# Designing a Binder for a CheX-like Domain: Mutations at Two Helices

The surface this binder covers is a run of greasy aromatic side chains with acidic side chains close by, so it offers both something to pack against and something to pair with by charge. It belongs to a bacterial chemotaxis phosphatase CheX-like domain-containing protein, and the chain shown may be one domain of it. The binder is a minibinder of 85 residues.

Computation alone judges whether a mutation strengthens, weakens or preserves binding, and the structures are computed too; nothing here is measured.

Target sequence: MLENLKAATFEVLETMFFLFPETLEGVAGLFHGPGVRAWVPIQGPKGLRVGLTVPLKMAQEMGANFLGISTDQLSQEKMEDVLKEAANMVAGAFLGREKASADFHLMPPQITILNLDEEKWEENGNHVLFAVDDYGMEVFLEKNGNS

Starting binder sequence: MTKAEELIELVRESLEEIEESGDDGDFDYEELEELGEMIEELDLDEVKEARDGLREIMKEYGGNNLLLLFVKWYIIEQYRELRAQ

Here is the predicted structure of the unmutated complex.
Amino acid sequence: MLENLKAATFEVLETMFFLFPETLEGVAGLFHGPGVRAWVPIQGPKGLRVGLTVPLKMAQEMGANFLGISTDQLSQEKMEDVLKEAANMVAGAFLGREKASADFHLMPPQITILNLDEEKWEENGNHVLFAVDDYGMEVFLEKNGNS
Amino acid sequence: MTKAEELIELVRESLEEIEESGDDGDFDYEELEELGEMIEELDLDEVKEARDGLREIMKEYGGNNLLLLFVKWYIIEQYRELRAQ
Repeated sequence: MLENLKAATFEVLETMFFLFPETLEGVAGLFHGPGVRAWVPIQGPKGLRVGLTVPLKMAQEMGANFLGISTDQLSQEKMEDVLKEAANMVAGAFLGREKASADFHLMPPQITILNLDEEKWEENGNHVLFAVDDYGMEVFLEKNGNS
Repeated sequence: MTKAEELIELVRESLEEIEESGDDGDFDYEELEELGEMIEELDLDEVKEARDGLREIMKEYGGNNLLLLFVKWYIIEQYRELRAQ
């Protein structure tokens, strides 16, 4: 599951966002200040959610670049819509690579703003950390109602 | 000039030639091969610089320009090769 999550992340960020994630050690220092977390609940035999967390500046750049506009023209609502779509694409690509049964359904994406300084940033079986340019990015797969 | 700057300059020159000819399909295999060979020489930092330069061109010419789509895919492929090392 974690390898397919990484592969889905590489595919989506490369092709849809023209971003080049790297799986480097010791990237926790790249996670500071305000951030954006978007995730997709997945209904099915097991309740899952797939999501990503990026610094707010990275989210703004992703939004602007995806929509083909300047950051000055990017509203918070448009930025959030792009991050929700990124989470949806990663979740869909992940399920596709897992060859998930038709019983799994993507639910509407959710989003929140958070303070990255208030979290611990460690890789584990459910969380992958990337460096993207000078930013830290997390991608996660969690059981709904757990963690 | 960096290798990425040389690449971006050649892409702009190629686009201007296509525009002057009036045929948006007027680039050939030799030109694509030259661009590919330049991209294959880029390291990771240079790939990212080329990406940023190509984004600026894509704002001017549109993301659906055929030459720009080929260059984008060459850049993505070079990144993938560097990641696999």

On the target, Phe10, Glu14 and Thr15 lie in a helix, Phe18 to Glu22 form a loop, Asn65 sits in a second helix, and Asp133 lies in another loop. The binder meets them with its helices 3 and 4. From helix 3, Leu44 packs against Glu22, Val47 against Phe20, and Leu54 against Phe18. Arg51 packs on Phe18 and Phe20 and forms a salt bridge with Asp133. From helix 4, Ile75, Ile76 and Tyr79 cover the aromatic loop, while Arg80 and Arg83 form salt bridges with Glu14.

Each round tests one or two mutations on the incumbent, the best design so far. A mutation is carried forward only if the variant becomes the new incumbent.

## Round 1: I75F and Y79L

Both positions are in the binder's helix 4. I would appreciate it if you could let me know whether the I75F and Y79L substitutions together tend to improve or spoil binding to the target.

Prediction: They tend to spoil it, by a large margin, and the incumbent stays. In the incumbent, Ile75 packs on the target's Phe18 and Phe20. Tyr79 packs on Glu14 and Phe20 and hydrogen-bonds to the backbone of Pro21. The variant has no reliable modelled pose, so its new contacts cannot be read. One likely factor is that leucine cannot replace tyrosine's hydrogen bond, but the two mutations are not separated.

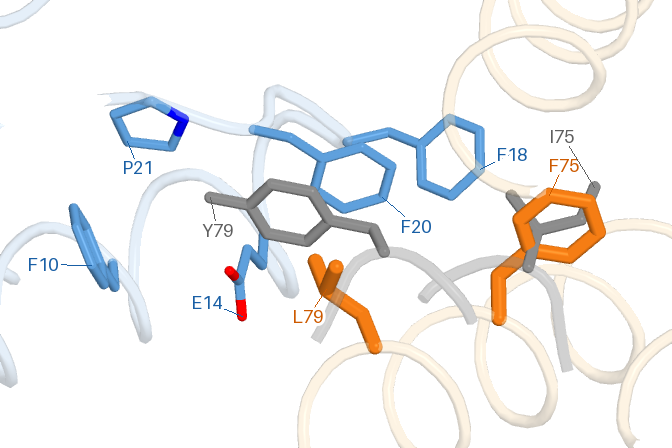
I75F and Y79L with target residues Phe10, Glu14, Phe18, Phe20 and Pro21; the old side chains are gray, the new ones orange and the target's residues blue. Only one of the repeated predictions is pictured each time, with dashes for its possible hydrogen bonds; the discussion ignores those that don't recur across predictions.

## Round 2: L44N and R83H

Leu44 is in the binder's helix 3 and Arg83 near the end of helix 4. Does the variant with L44N and R83H hold on to the target more tightly?

Prediction: Seemingly not; its grip loosens. Asn44 replaces packing on the target's Glu22 with a hydrogen bond to it. His83 also turns to Glu22, giving up Arg83's packing on Phe10 and its salt bridge with Glu14. Elsewhere, the binder's Trp73 loses its packing on Thr15. The lost charge pairing may explain the drop, though the mutations come together. The incumbent stays.

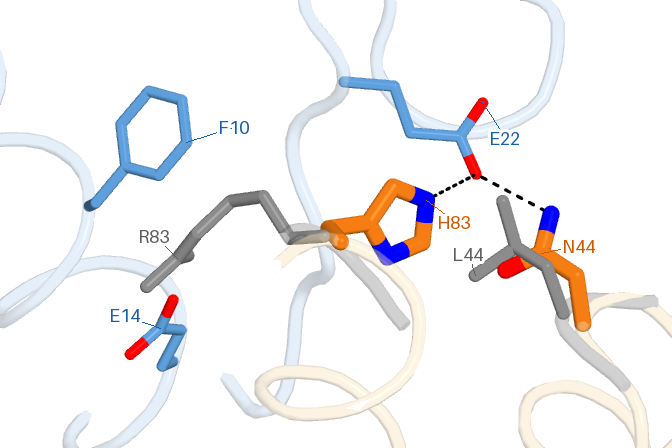
L44N and R83H with target residues Phe10, Glu14 and Glu22.

## Round 3: L42M and I75L

Leu42 is in a binder loop, without steady target contact; Ile75 faces the target's Phe18 and Phe20. How does the variant with L42M and I75L stack up against the incumbent on binding?

Prediction: Ahead of it. Met42 still makes no steady contact with the target, and Leu75 keeps its packing on Phe18 but loses Phe20. On paper that is a smaller interface, so the contacts do not explain the gain, nor do they say which mutation brings it. Both are carried forward in the new incumbent.

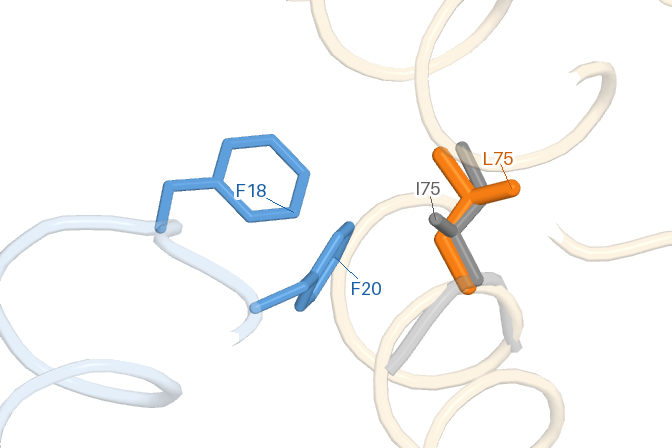
I75L with target residues Phe18 and Phe20.

## Round 4: R51V and L54R

These two binder residues sit one helical turn apart on helix 3. Compare the variant carrying R51V and L54R with the incumbent: which binds the target more tightly?

Prediction: The incumbent does, by a wide margin, and it stays. Its Arg51 packs on the target's Phe18 and Phe20 and pairs with Asp133, while Leu54 packs on Phe18. For the variant, the model offers no pose that can be trusted. A plausible reason is that valine has no charge to offer Asp133, but L54R could be as much to blame.

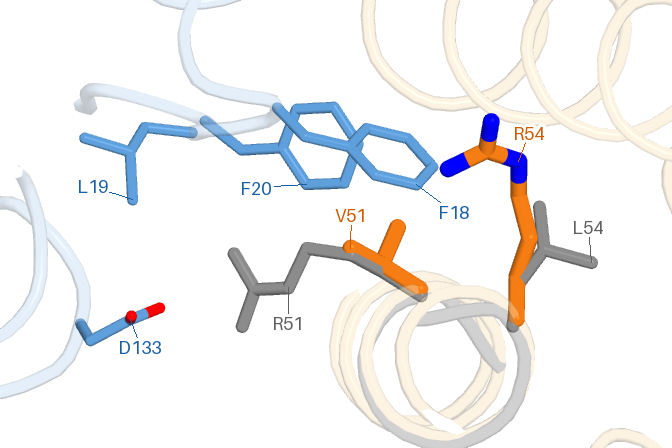
R51V and L54R, with the variant laid onto the earlier design's pose, beside target residues Phe18, Leu19, Phe20 and Asp133.

## Round 5: R83Y

Here the binder's Arg83 changes alone. Estimate whether R83Y improves, impairs or maintains binding.

Prediction: Likely impairs, so the incumbent stays. Arg83 packs on the target's Phe10 and forms a salt bridge with Glu14. Tyr83 leaves both, packs instead on Glu22 and Thr23, and hydrogen-bonds to Thr23's side chain and backbone. The binder's Tyr79 also gains a hydrogen bond to Glu14. Several new contacts therefore accompany a weaker predicted result, perhaps because neutral tyrosine cannot replace the charge pairing with Glu14.

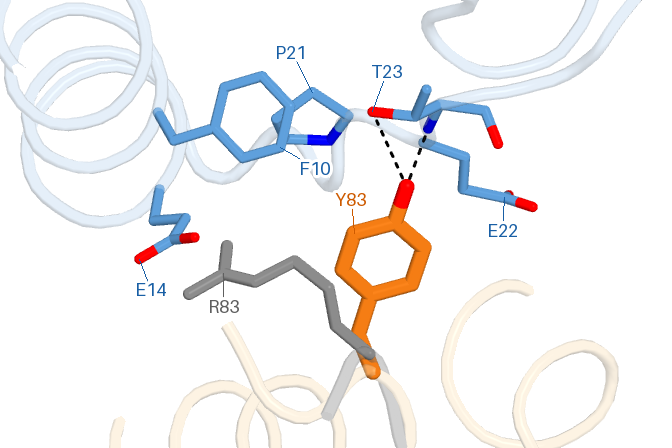
R83Y with target residues Phe10, Glu14, Pro21, Glu22 and Thr23.

## Round 6: L44K and G63I

Leu44 packs on the target's Glu22; Gly63, in a binder loop, has no steady target contact. If you can, please tell me: with L44K and G63I, does the binder become less sticky toward the target?

Prediction: No, it becomes stickier. Lys44 forms a salt bridge with Glu22, while Ile63 makes only slight contact with Phe66 and Gly68. The neighbors rearrange: the binder's Lys48 gives up its own salt bridge with Glu22, and Tyr79 swaps Glu14 and the backbone of Pro21 for packing and a hydrogen bond at Glu22. A positive charge facing an acidic residue may help, but the gain cannot be assigned to either mutation. Both are carried forward.

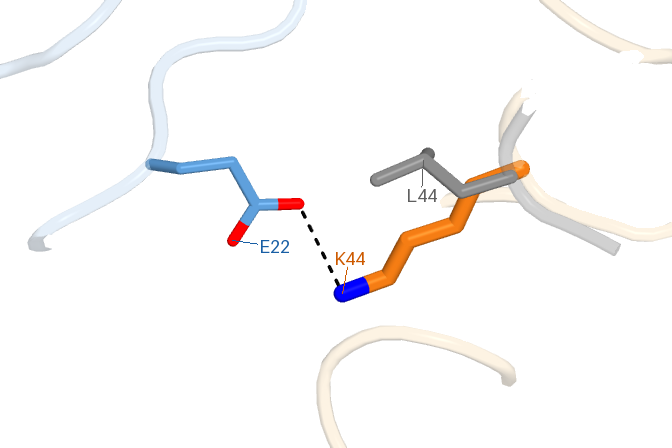
L44K with target residue Glu22.

## Round 7: R51K and R80F

Both mutations replace a binder arginine that pairs with an acidic target residue. I would like to know whether R51K and R80F together tend to improve or spoil binding.

Prediction: They tend to spoil it badly, and the incumbent stays. Arg51 packs on the target's Phe18 and Phe20, hydrogen-bonds to the backbone of Phe18 and pairs with Asp133; Arg80 pairs with Glu14. No dependable pose emerges for the variant. Lysine keeps the positive charge at 51, whereas phenylalanine cannot form a salt bridge with Glu14, which may contribute. The share of each mutation remains unknown.

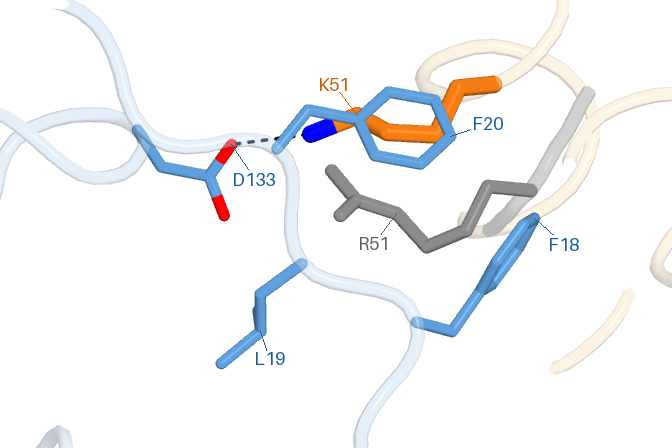
R51K with target residues Phe18, Leu19, Phe20 and Asp133.

## Round 8: I76M and Y79I

Ile76 and Tyr79 sit close together on the binder's helix 4. Does the variant with I76M and Y79I hold on to the target more tightly?

Prediction: Seemingly not; its grip loosens greatly. Ile76 packs on the target's Glu14, Phe18 and Phe20, but Met76 keeps only Phe18. Tyr79 packs on Phe20 and Glu22 and hydrogen-bonds to Glu22, but Ile79 keeps only Phe20. The whole modelled pose shifts: Lys48 takes over the salt bridge with Glu22 from Lys44, and Lys72 loses its hydrogen bond to the backbone of Thr15. The smaller contact area at both positions probably matters. The incumbent stays.

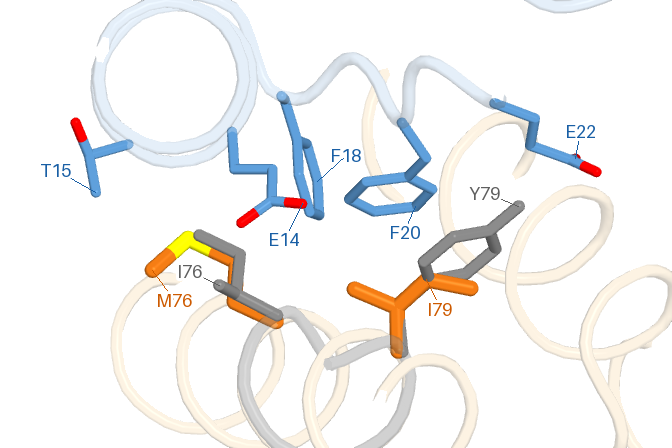
I76M and Y79I with target residues Glu14, Thr15, Phe18, Phe20 and Glu22.

## Round 9: K48R and R80N

The binder's Lys48 packs on the target's Phe20, and Arg80 pairs with Glu14. How does the variant with K48R and R80N stack up against the incumbent?

Prediction: Roughly level, so the incumbent stays. Arg48 has only faint contact with Phe20 and Asp133. Asn80 trades the salt bridge with Glu14 for a hydrogen bond. That remaining polar link may be enough here, although an effect of one mutation could also be masking that of the other.

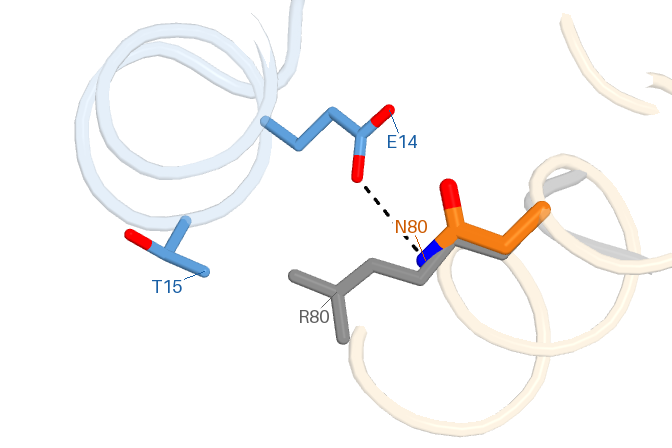
R80N with target residues Glu14 and Thr15.

## Round 10: R51E and R83K

R51E reverses the charge of a binder side chain, while R83K keeps it. Compare this variant with the incumbent: which binds the target more tightly?

Prediction: The incumbent does, by a large margin, and it stays. Arg51 pairs with the target's Asp133 and packs on Phe18 and Phe20; Arg83 pairs with Glu14 and packs on Phe10. The variant lacks a believable modelled pose. A glutamate at 51 would bring negative charge toward Asp133, and like charges repel, which is a likely but unisolated cause.

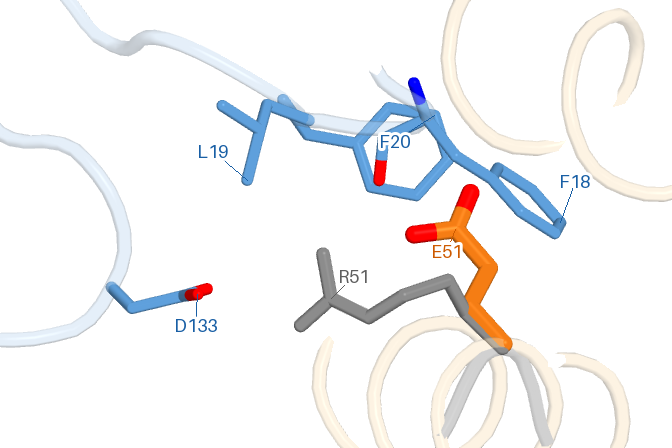
R51E, with the variant laid onto the earlier design's pose, beside target residues Phe18, Leu19, Phe20 and Asp133.

## Round 11: Y79R and R83L

One binder position on helix 4 gains a positive charge and another loses one. Estimate whether Y79R and R83L together improve, impair or maintain binding.

Prediction: Likely impair, and severely, so the incumbent stays. Arg79 forms a salt bridge with the target's Glu14, packs on Phe20 and hydrogen-bonds to the backbone of Pro21, but Tyr79's contacts with Glu22 are gone. Leu83 has no steady contact, so Phe10 and Glu14 lose their partner there. Lys44 also loses its salt bridge with Glu22. Moving the charge from 83 to 79 seemingly does not make up for these losses; the blame cannot be divided.

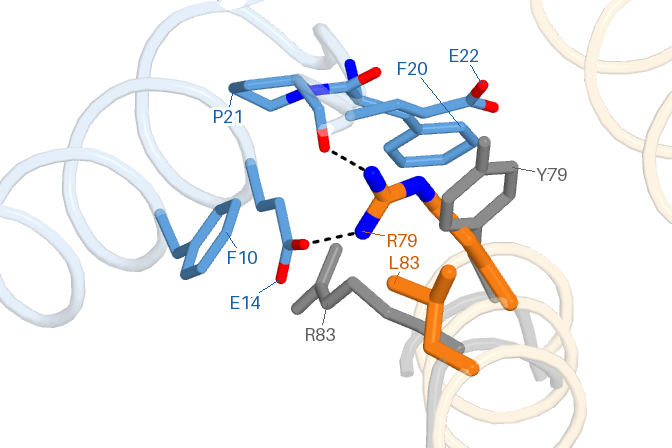
Y79R and R83L with target residues Phe10, Glu14, Phe20, Pro21 and Glu22.

## Round 12: K72M and I76R

The binder's Lys72 hydrogen-bonds to the backbone of the target's Thr15 and packs on Phe18; Ile76 packs on Glu14, Phe18 and Phe20. With K72M and I76R, does the binder become less sticky toward the target?

Prediction: Yes, less sticky, and the incumbent stays. Met72 keeps Phe18 but loses the hydrogen bond. Arg76 keeps Glu14 and Phe20 and gains a hydrogen bond to Thr15, yet leaves Phe18. The binder's Leu54 and Leu75 also lose Phe18. A charged side chain probably suits this greasy cluster poorly, though K72M may share the blame.

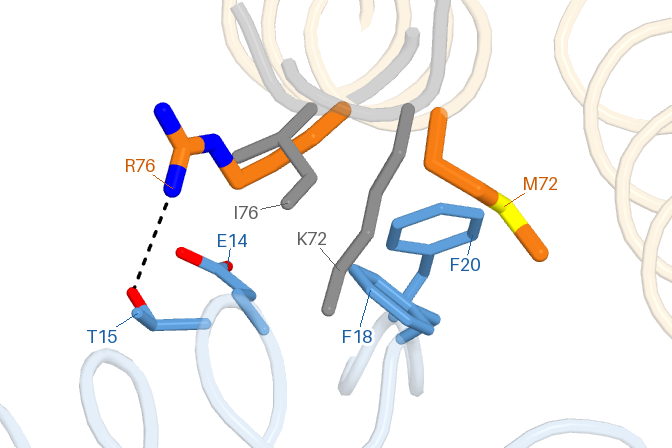
K72M and I76R with target residues Glu14, Thr15, Phe18 and Phe20.

## Round 13: R55I

Arg55, on the binder's helix 3, changes alone. Please say whether R55I tends to improve or spoil binding to the target.

Prediction: It tends to improve it. Arg55 hydrogen-bonds to the backbone of the target's Phe17 and Phe18 and packs on Asn65. Ile55 gives up those hydrogen bonds but packs on both Phe18 and Asn65. The binder's Lys59 now hydrogen-bonds to Asn65 and packs on it and on Gly68. A greasy side chain may simply suit Phe18 better. R55I is carried forward.

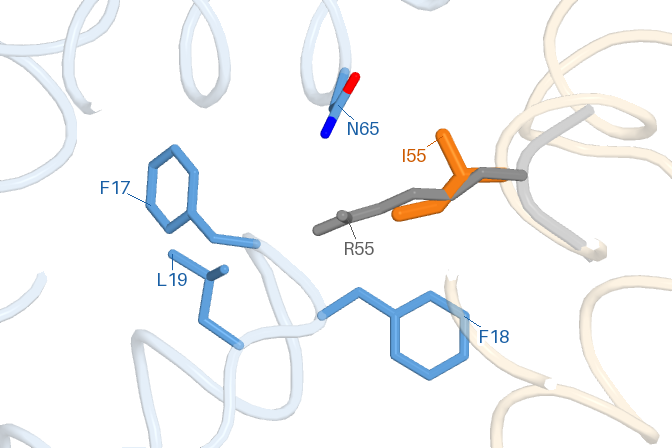
R55I with target residues Phe17, Phe18, Leu19 and Asn65.

## Round 14: I55L and I57L

Both mutations exchange one greasy side chain for another of equal size on the binder's helix 3. Does the variant hold on to the target more tightly?

Prediction: Seemingly not; its grip stays similar, and the incumbent stays. Leu55 packs on the target's Phe18 and Asn65 just as Ile55 does, and position 57 has no steady target contact either way. Lys59 trades Asn65 and Gly68 for Ser70, and Ile63 gains packing on Leu67. Similar size and greasiness at 55 fit the level result.

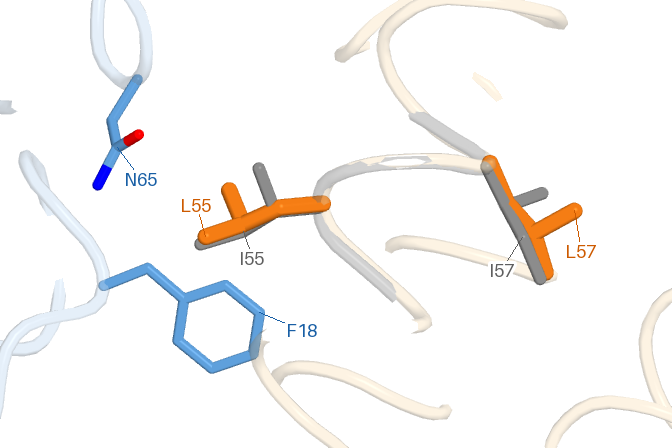
I55L and I57L with target residues Phe18 and Asn65.

## Round 15: L10V and Y79F

Leu10 is on the binder's helix 1, away from the target; Tyr79 packs on the target's Phe20 and Glu22 and hydrogen-bonds to Glu22. How does the variant with L10V and Y79F stack up against the incumbent?

Prediction: Roughly level, so the incumbent stays. Phe79 keeps the packing on Phe20 and Glu22 but loses the hydrogen bond, while the binder's Lys48 gains a salt bridge with Glu22. Val10 still has no steady contact. Keeping the aromatic ring may be what preserves the predicted grip.

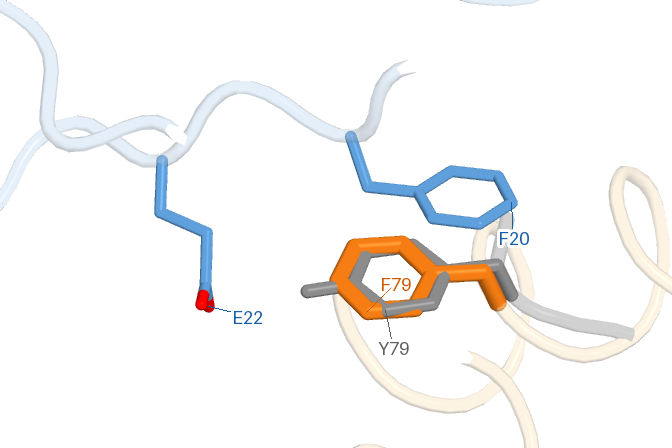
Y79F with target residues Phe20 and Glu22.

## Round 16: K44P and K59R

Both lysines are on the binder's helix 3: Lys44 pairs with the target's Glu22, and Lys59 hydrogen-bonds to Asn65 and packs on Asn65, Gly68 and Ile69. Which binds more tightly, the variant with K44P and K59R or the incumbent?

Prediction: The incumbent does, and it stays. Pro44 has no steady target contact, although Lys48 picks up a salt bridge with Glu22. Arg59 keeps the hydrogen bond to Asn65, adds one to the backbone of Ile69, and packs on Ile69 and Ser70. Since position 59 stays well connected, the uncharged proline is the likelier weak point, but no variant separates the two.

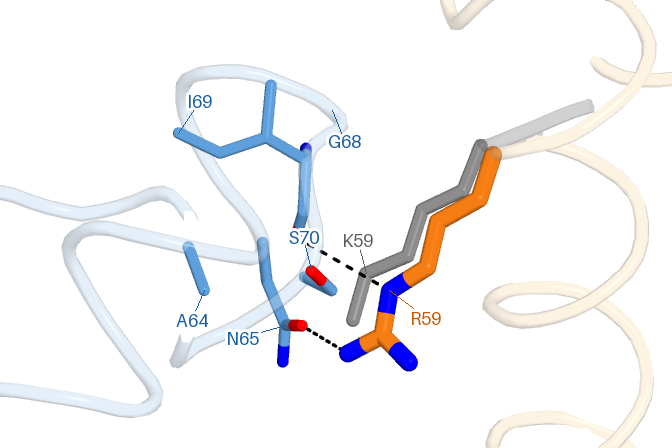
K59R with target residues Ala64, Asn65, Gly68, Ile69 and Ser70.

## Round 17: Y79F

Now the binder's Tyr79 changes alone. Estimate whether Y79F improves, impairs or maintains binding.

Prediction: Likely maintains, so the incumbent stays. Phe79 packs on the target's Phe20 and Glu22 as tyrosine does, without the hydrogen bond to Glu22. Lys48 again forms a salt bridge with Glu22, which may offset that loss.

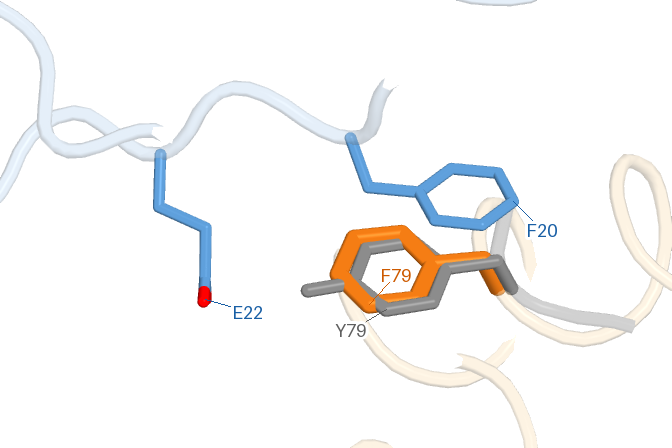
Y79F with target residues Phe20 and Glu22.

## Round 18: E31I and I55L

Glu31, on the binder's helix 2, has no steady target contact; Ile55 packs on the target's Phe18 and Asn65. With E31I and I55L, does the binder become less sticky toward the target?

Prediction: No, equally sticky, and the incumbent stays. Ile31 remains without steady contact, and Leu55 keeps both of Ile55's partners. Lys59 exchanges Asn65 and Gly68 for Ser70. The preserved greasy packing at 55 is consistent with the level outcome.

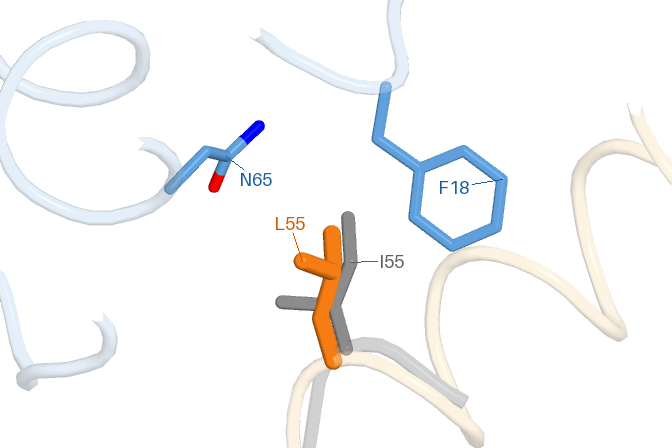
I55L with target residues Phe18 and Asn65.

## The Final Design

The overall best is the incumbent from the R55I round. It carries L42M, L44K, R55I, G63I and I75L, and is predicted to bind far better than the starting design, with a confidently modelled interface.

Final binder sequence: MTKAEELIELVRESLEEIEESGDDGDFDYEELEELGEMIEEMDKDEVKEARDGLIEIMKEYGINNLLLLFVKWYLIEQYRELRAQ

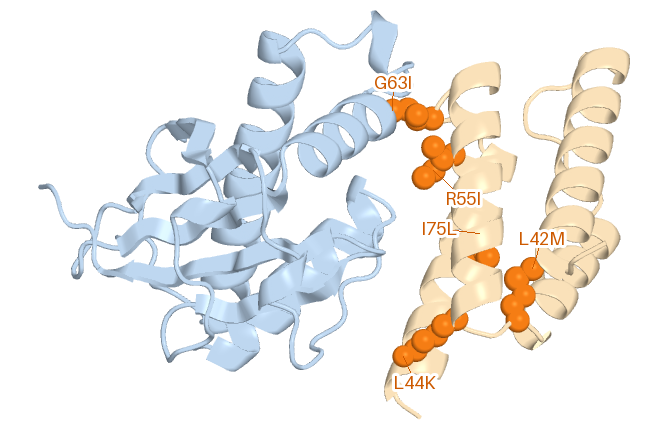
The whole final complex, with the target in pale blue, the binder in pale orange, and the side chains that differ from the start as orange spheres.

## What This Target Wants from a Binder

The predictions favor greasy side chains against the target's Phe18 and Phe20. At binder position 55, isoleucine beats arginine on its own, and leucine appears to serve equally well. Leucine at 75 belongs to a favorable pair, and isoleucine at 76 looks worth keeping, since both variants that replace it fall behind, each with a second mutation present. Position 79 seems to want an aromatic ring: phenylalanine alone matches tyrosine, while leucine, isoleucine and arginine all appear in much weaker pairs.

They also favor positive charge opposite the target's acids. Arg51, facing Asp133, is best left alone: valine, lysine and glutamate there all accompany large losses, though never in isolation. Arg83, facing Glu14, is also worth keeping, and the tyrosine swap shows this without a partner mutation. Lysine at 44 suits Glu22, with the caveat that it arrives alongside G63I. Position 80 looks more tolerant, as asparagine is accepted in a level pair.

What to avoid, then, is charge placed among the greasy contacts, loss of the ring at 79, and trading the arginines at 51 and 83 for new contacts elsewhere. A longer list of contacts does not guarantee a better predicted binder.